# Reading an Antibody Interface on the Molybdopterin Synthase Sulfur Carrier Subunit

The target is the bacterial molybdopterin synthase sulfur carrier subunit, a small protein that supplies sulfur for making the molybdenum cofactor.

Target sequence: MNINVLYFASLADEANCQQEQVTLAPDTSLAQLYEQLRDKHHFSRPQADLRVAVNDYFAKWDDPINDGDSVVFITPVAGG

The binder is an antibody Fv, a heavy-chain and a light-chain variable domain. Residues are numbered in sequence along each chain shown.

Starting binder sequence: VH: QVQLQQSDAELVKPGASVKISCKASGYTLIGRHFHWAKQKPEQGLEWIGYIDLKDGATKYNEKFKGKATLTADKSSSTAYMQLNSLTSEDSAVYFCKRGLLSHWGQGTTLTVSS VL: DIQMTQSPASLSVSVGETVTITCRASENIGVSLAWYQQKQGKSPQLLVYAADFLADGVPSRFSGSGSGTQYSLKINSLQSEDFGSYYCQHTTKYGSTFGGGTRLEIK

The site on the target mixes three kinds of surface. There is a hydrophobic area with F8, V72 and I74, a positive charge at R51, and a loop running through N55, D56, Y57 and F58. In the starting model, the heavy-chain covers F8 and much of the loop, while the light-chain sits over R51, F58 and the strand around I74.

Nothing here was measured in a laboratory: the structures and the binding outcomes are all computed. Each variant is built on the current parent sequence and compared with it, and its mutations are kept only if it is predicted to improve.

## Light-chain loops near Y57 and R51

Light-chain T91, in the third CDR loop, only grazes target Y57. What happens if T91D puts a negative charge there? The modelled interaction stays about as strong, and the parent sequence is unchanged. D91 still only grazes Y57, and a residue with so little contact probably has little to lose.

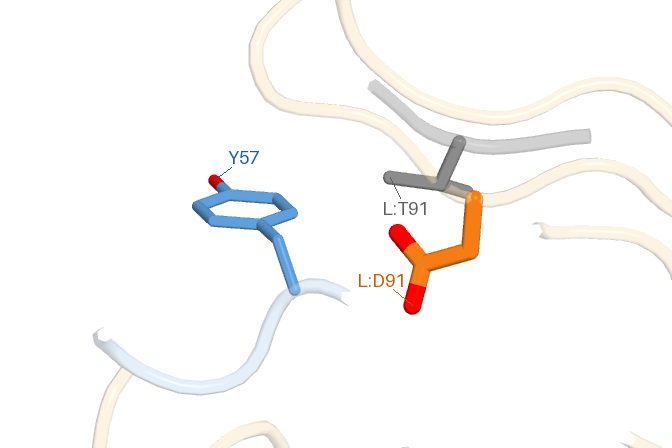
Close-up of light-chain T91D beside target Y57, with the old side chain in gray, the new one in orange and the target residue in blue. Throughout, dashed lines are the polar contacts of just the one model drawn; some don't hold up in repeat predictions, and the text doesn't count them.

Next come three light-chain mutations together: D52P, F53Y and K93P. D52 forms a salt bridge with target R51, F53 packs against R51, I74, T75 and P76, and K93 packs against Y57. Can the interface absorb all three? This variant is predicted to bind more weakly, so the parent sequence stays. P93 still packs on Y57, and Y53 gains a hydrogen bond to R51 but loses I74 and T75. P52 cannot replace the salt bridge, a likely part of the cost, though the three effects are not separated.

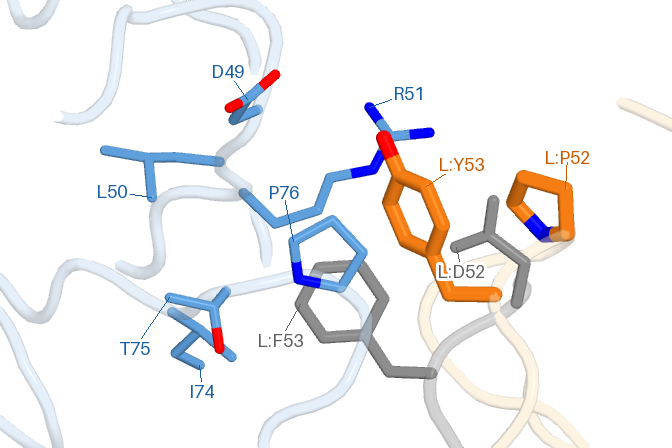
Close-up of light-chain D52P and F53Y near target R51, I74, T75 and P76.

Light-chain A50, in the second CDR loop, is a small residue packed against target R51 and F58. Would the longer, charged side chain of A50K reach more of the surface? The modelled interaction becomes far weaker, and A50 stays. The model cannot place K50 with confidence. A plausible reason is that a long, positive side chain suits neither a space filled by alanine nor a neighbor as positive as R51.

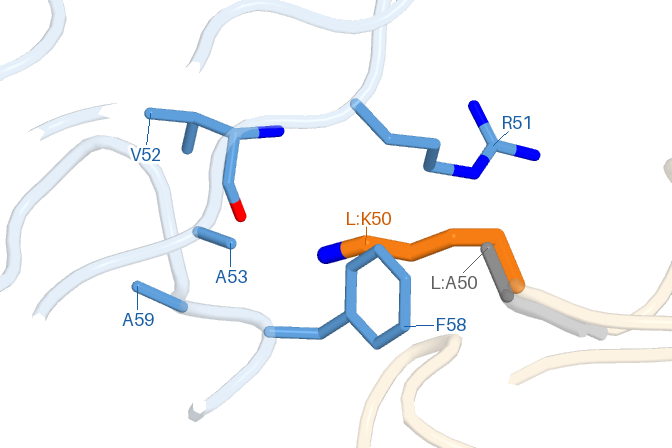
Close-up of light-chain A50K, laid onto the parent's pose, near target R51 and F58.

## From the heavy-chain edge to the center of the light-chain

Heavy-chain K54, in the second CDR loop, lies at the edge of the interface and brushes target G68. Does K54R, which keeps the positive charge, make a difference? Predicted binding is essentially level, and K54 remains. R54 touches S70 lightly instead, while heavy-chain L100 loses its packing on A53. Similar chemistry at a lightly used position may explain the small effect.

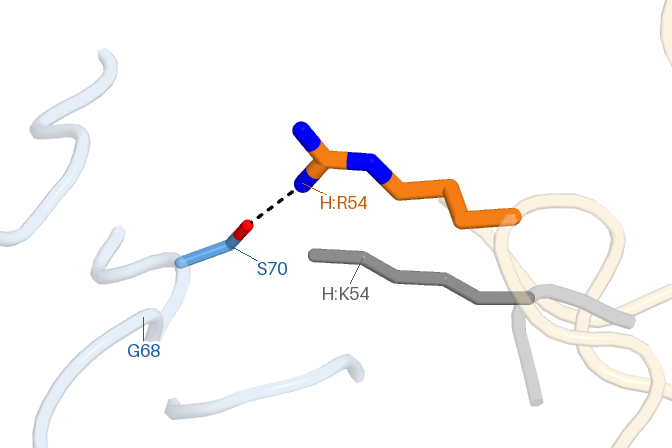
Close-up of heavy-chain K54R near target G68 and S70.

Back at light-chain position 91, where T91 grazes Y57, the mutation is now T91I. Does a greasy side chain do more beside an aromatic ring? It does make fuller contact, packing on Y57, yet the variant is predicted to bind about as well as the parent sequence, which is kept. The contacts do not show why the added packing brings no gain.

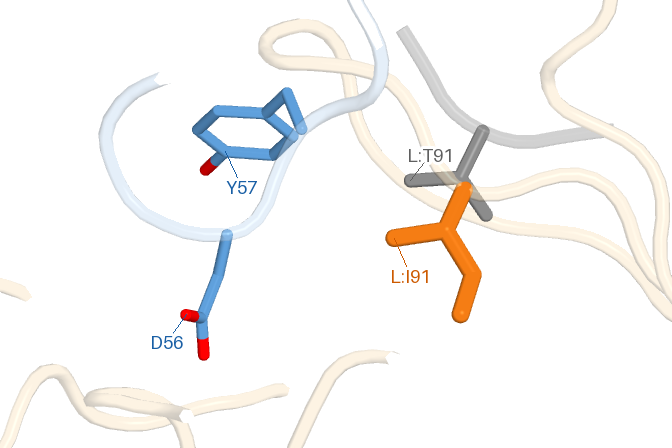
Close-up of light-chain T91I near target D56 and Y57.

Its neighbor T92 also meets Y57 only lightly. Would T92V, close in size but less polar, change that? No real difference is predicted, and the parent sequence carries on. V92 touches Y57 just as lightly, in keeping with so modest a change.

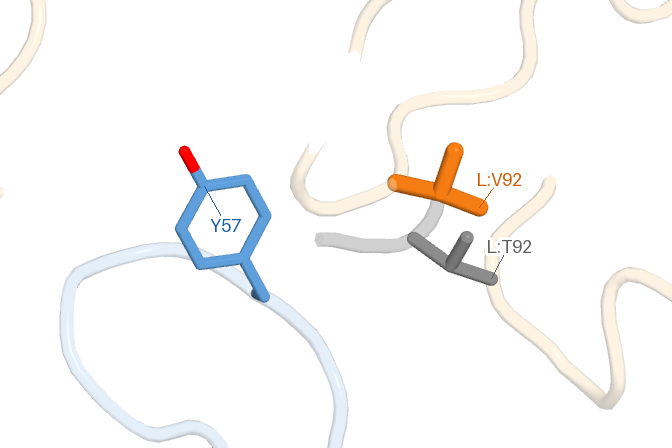
Close-up of light-chain T92V near target Y57.

Light-chain V31, in the first CDR loop, packs on target R51 and F58. Is there anything to gain from the slightly larger V31I? The modelled interaction holds steady, and V31 is retained. I31 packs on the same two residues, so one hydrophobic side chain seems to serve much like the other.

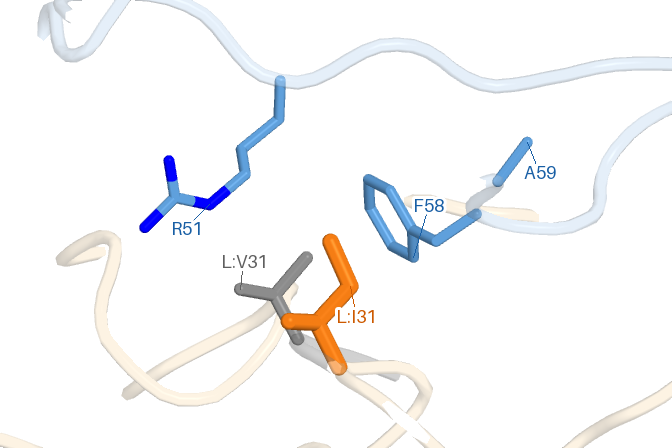
Close-up of light-chain V31I near target R51 and F58.

Another variant joins heavy-chain Y50N to light-chain A50N and T92I. Heavy-chain Y50 hydrogen-bonds to target Y57, light-chain A50 packs on R51 and F58, and T92 has only its light touch on Y57. Can two asparagines and an isoleucine do these jobs? The modelled interaction gets weaker, and none of the three is kept. Heavy-chain N50 loses the hydrogen bond, and light-chain N50 keeps F58 but not R51. The salt bridge from light-chain D52 to R51 disappears too. These losses fit the result, but cannot be assigned to one mutation.

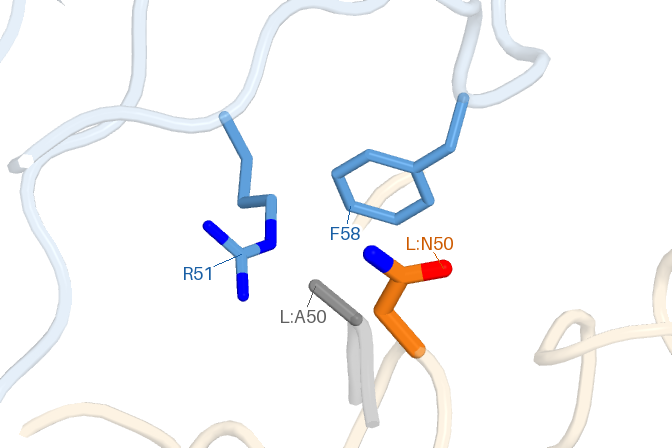
Close-up of light-chain A50N near target R51 and F58.

Three light-chain mutations follow: Y49S, D52K and L54R. Y49 packs on target I74, D52 holds its salt bridge with R51, and L54 grazes G80. What does the site make of a smaller residue and two new positive charges? It is predicted to bind more weakly, and the parent sequence stands. S49 hydrogen-bonds to R51 and packs on F58, but K52 and R54 find no steady partner on the target. Placing K52 near R51 swaps attraction for likely repulsion, although the other two mutations may contribute.

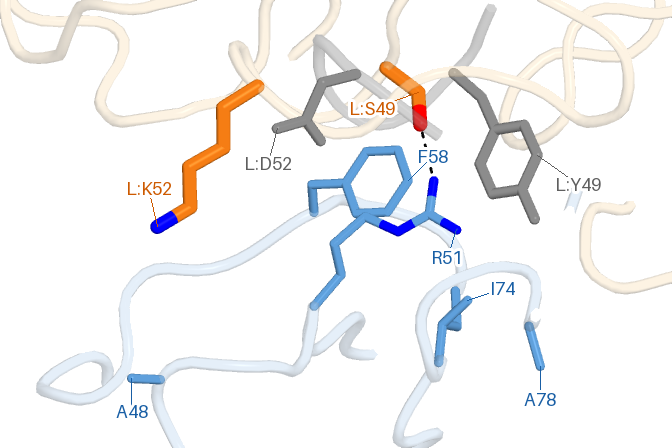
Close-up of light-chain Y49S and D52K near target R51, F58 and I74.

## The heavy-chain loops over F8 and D56

Heavy-chain L101, in the third CDR loop, has no steady contact with the target. Could L101Y give that position a role? This variant is predicted to bind more tightly, and Y101 joins the parent sequence. The new ring packs on target F8, as do heavy-chain L29 and light-chain Y49, whose side chain also bonds to the backbone of V77. An aromatic residue beside an aromatic, hydrophobic patch is a reasonable explanation.

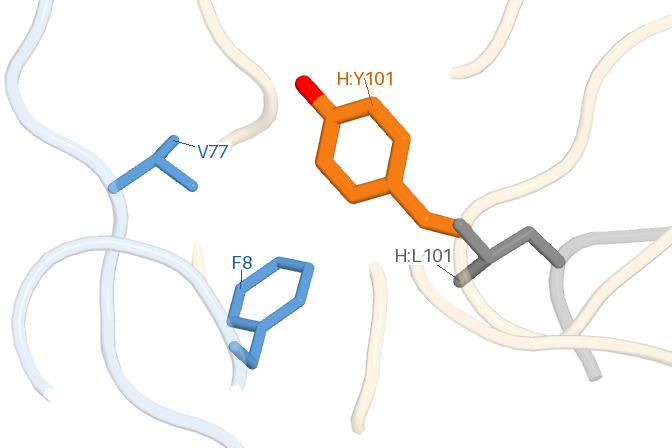
Close-up of heavy-chain L101Y near target F8 and V77.

On this new parent, heavy-chain G31Y is combined with light-chain Y49W and F53G. G31 grazes target D56. Y49 packs on F8 and I74, and its side chain hydrogen-bonds to the backbone of T75 and V77. F53 packs on R51, I74, T75 and P76. Does adding bulk at two positions make up for removing it at a third? The modelled interaction becomes far weaker, and all three are dropped. The binder shifts on the target: Y31 packs on L6, W49 keeps hydrophobic contacts but not the backbone bonds, and G53 merely grazes P76. Losing the large F53 side chain probably hurts, but its share is unknown.

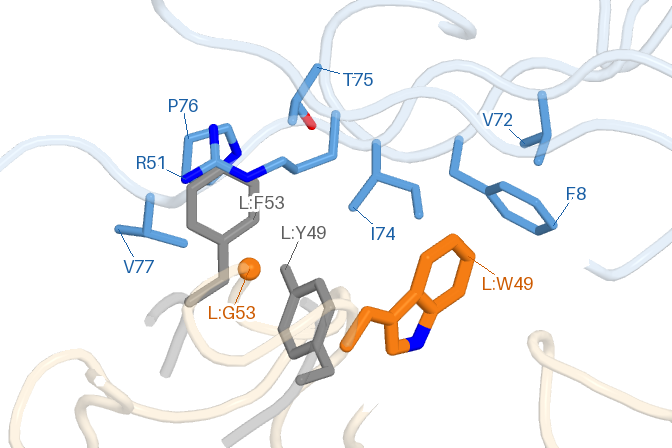
Close-up of light-chain Y49W and F53G near target F8, R51, I74 and T75.

Heavy-chain position 31 returns alone, with G31S in place of the glycine that grazes D56. Is so small a polar addition noticeable? It is: tighter binding is predicted, and S31 is carried forward. The contacts offer no clear reason. S31 still only grazes D56, and elsewhere heavy-chain L100 regains packing on A53 while L29 loses F8 and light-chain A50 loses R51.

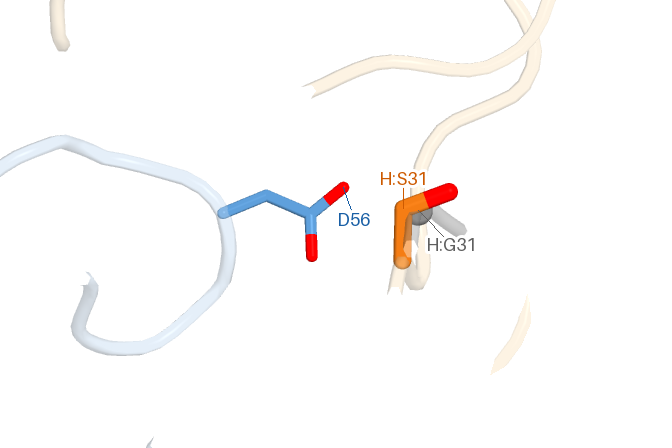
Close-up of heavy-chain G31S near target D56.

Now heavy-chain R32S and Y50E come with light-chain G30Y. The R32 side chain hydrogen-bonds to target N55 and S70 and packs on N55, while its backbone bonds to D56. Heavy-chain Y50 bonds to and packs on Y57, and light-chain G30 has no steady contact. Is it wise to give up the arginine's bonds? The modelled interaction gets stronger, and all three mutations enter the parent sequence. S32 keeps only the backbone bond to D56, E50 maintains both contacts with Y57, and Y30 packs on A59 and K60. That new aromatic contact may help offset what R32 gave up, but the mutations were not tested apart.

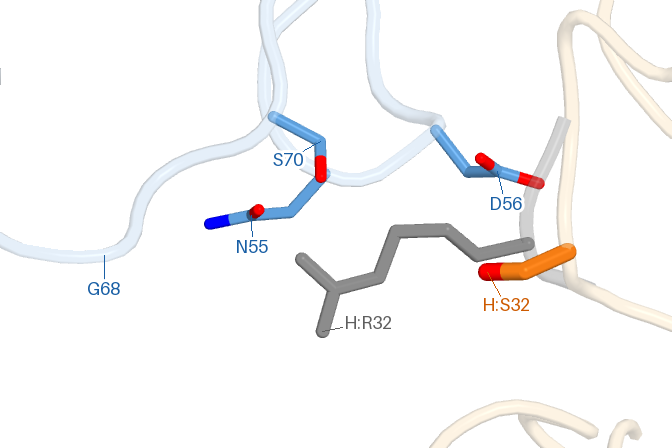
Close-up of heavy-chain R32S near target N55, D56 and S70.

The next trio is heavy-chain I30M and E50Y with light-chain S32T. I30 packs on target F8 and V72, E50 bonds to and packs on Y57, and S32 grazes F58. Will a more flexible hydrophobic residue at position 30 hold the same patch? The variant is predicted to bind much more weakly, and the parent sequence is unchanged. M30 packs on L6 instead of F8 and V72. Y50 keeps its contacts with Y57 and T32 packs on F58, so the displaced position 30 is a plausible contributor, not a proven cause.

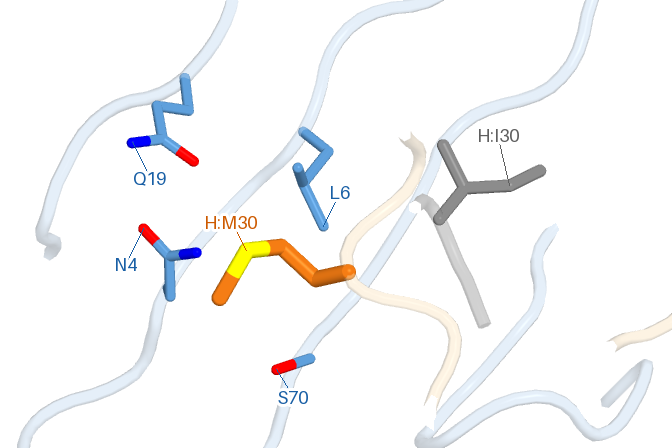
Close-up of heavy-chain I30M near target L6 and S70, with the old binder laid onto the variant's pose.

Last, heavy-chain L100I is joined by light-chain F53Q and D56E. L100 packs on target A53, D56 and F58, F53 covers L50, R51, I74, T75 and P76, and light-chain D56 grazes A78. Can these near neighbors in size or charge stand in? Predicted binding drops sharply, and the parent sequence remains. I100 loses A53, and Q53 retains only a faint touch on P76. Polar glutamine is a poor match for the hydrophobic part of F53's surroundings, though the combined test leaves its share uncertain.

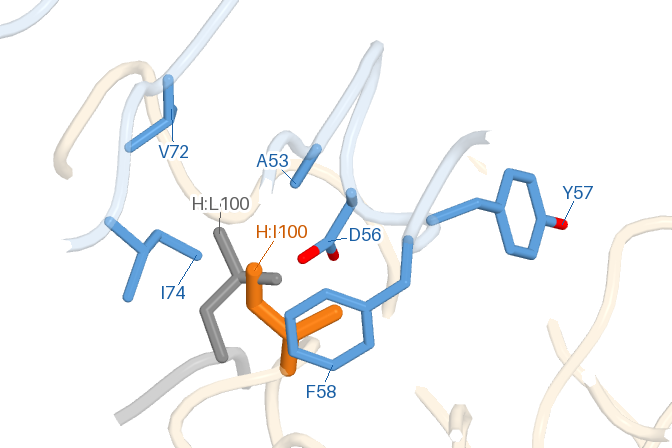
Close-up of heavy-chain L100I near target A53, D56 and F58.

## The complete interface

The best design overall therefore carries heavy-chain G31S, R32S, Y50E and L101Y, plus light-chain G30Y. It is predicted to bind far more tightly than the starting binder.

Final binder sequence: VH: QVQLQQSDAELVKPGASVKISCKASGYTLISSHFHWAKQKPEQGLEWIGEIDLKDGATKYNEKFKGKATLTADKSSSTAYMQLNSLTSEDSAVYFCKRGLYSHWGQGTTLTVSS VL: DIQMTQSPASLSVSVGETVTITCRASENIYVSLAWYQQKQGKSPQLLVYAADFLADGVPSRFSGSGSGTQYSLKINSLQSEDFGSYYCQHTTKYGSTFGGGTRLEIK

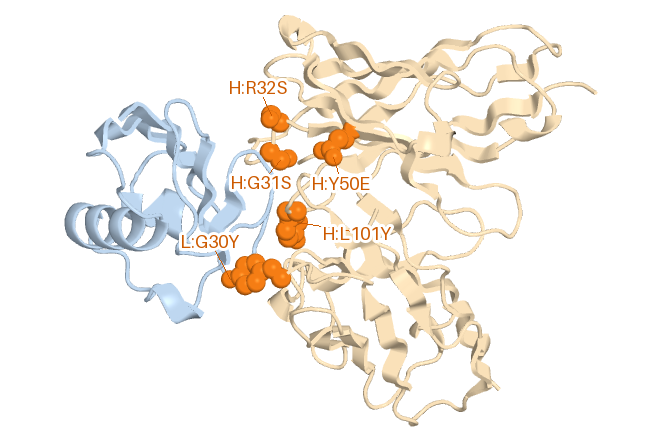
The whole final complex, with the target in pale blue, the binder in pale orange and the side chains that differ from the start as orange spheres.

## What this target wants from a binder

The predictions favor an aromatic residue over target F8, with heavy-chain Y101 the clearest case because it was tested alone. Heavy-chain I30 covers F8 and V72, and its replacement by methionine appears only in a much weaker combination. Heavy-chain S31 is also favored on its own, for reasons the contacts leave open.

Around R51, light-chain position 50 should stay small: lysine alone is strongly disfavored, and asparagine appears in a weaker combination. An acidic residue at light-chain 52 suits the positive charge, and a large hydrophobic ring at 53 suits the nearby strand. Every replacement tried at either position belongs to a weaker variant, but always alongside other mutations. The same caution applies to keeping light-chain Y49 and heavy-chain L100.

Near Y57, heavy-chain position 50 does best with a side chain that can reach it and hydrogen-bond, as both tyrosine and glutamate do in the models. Light-chain Y30 adds contact with A59 and K60, though its separate value is untested. Light-chain positions 31, 91 and 92 tolerate the single changes tried, so they offer less leverage. Above all, the predictions advise against extra positive charge beside R51 and against stripping hydrophobic bulk from the strand around I74.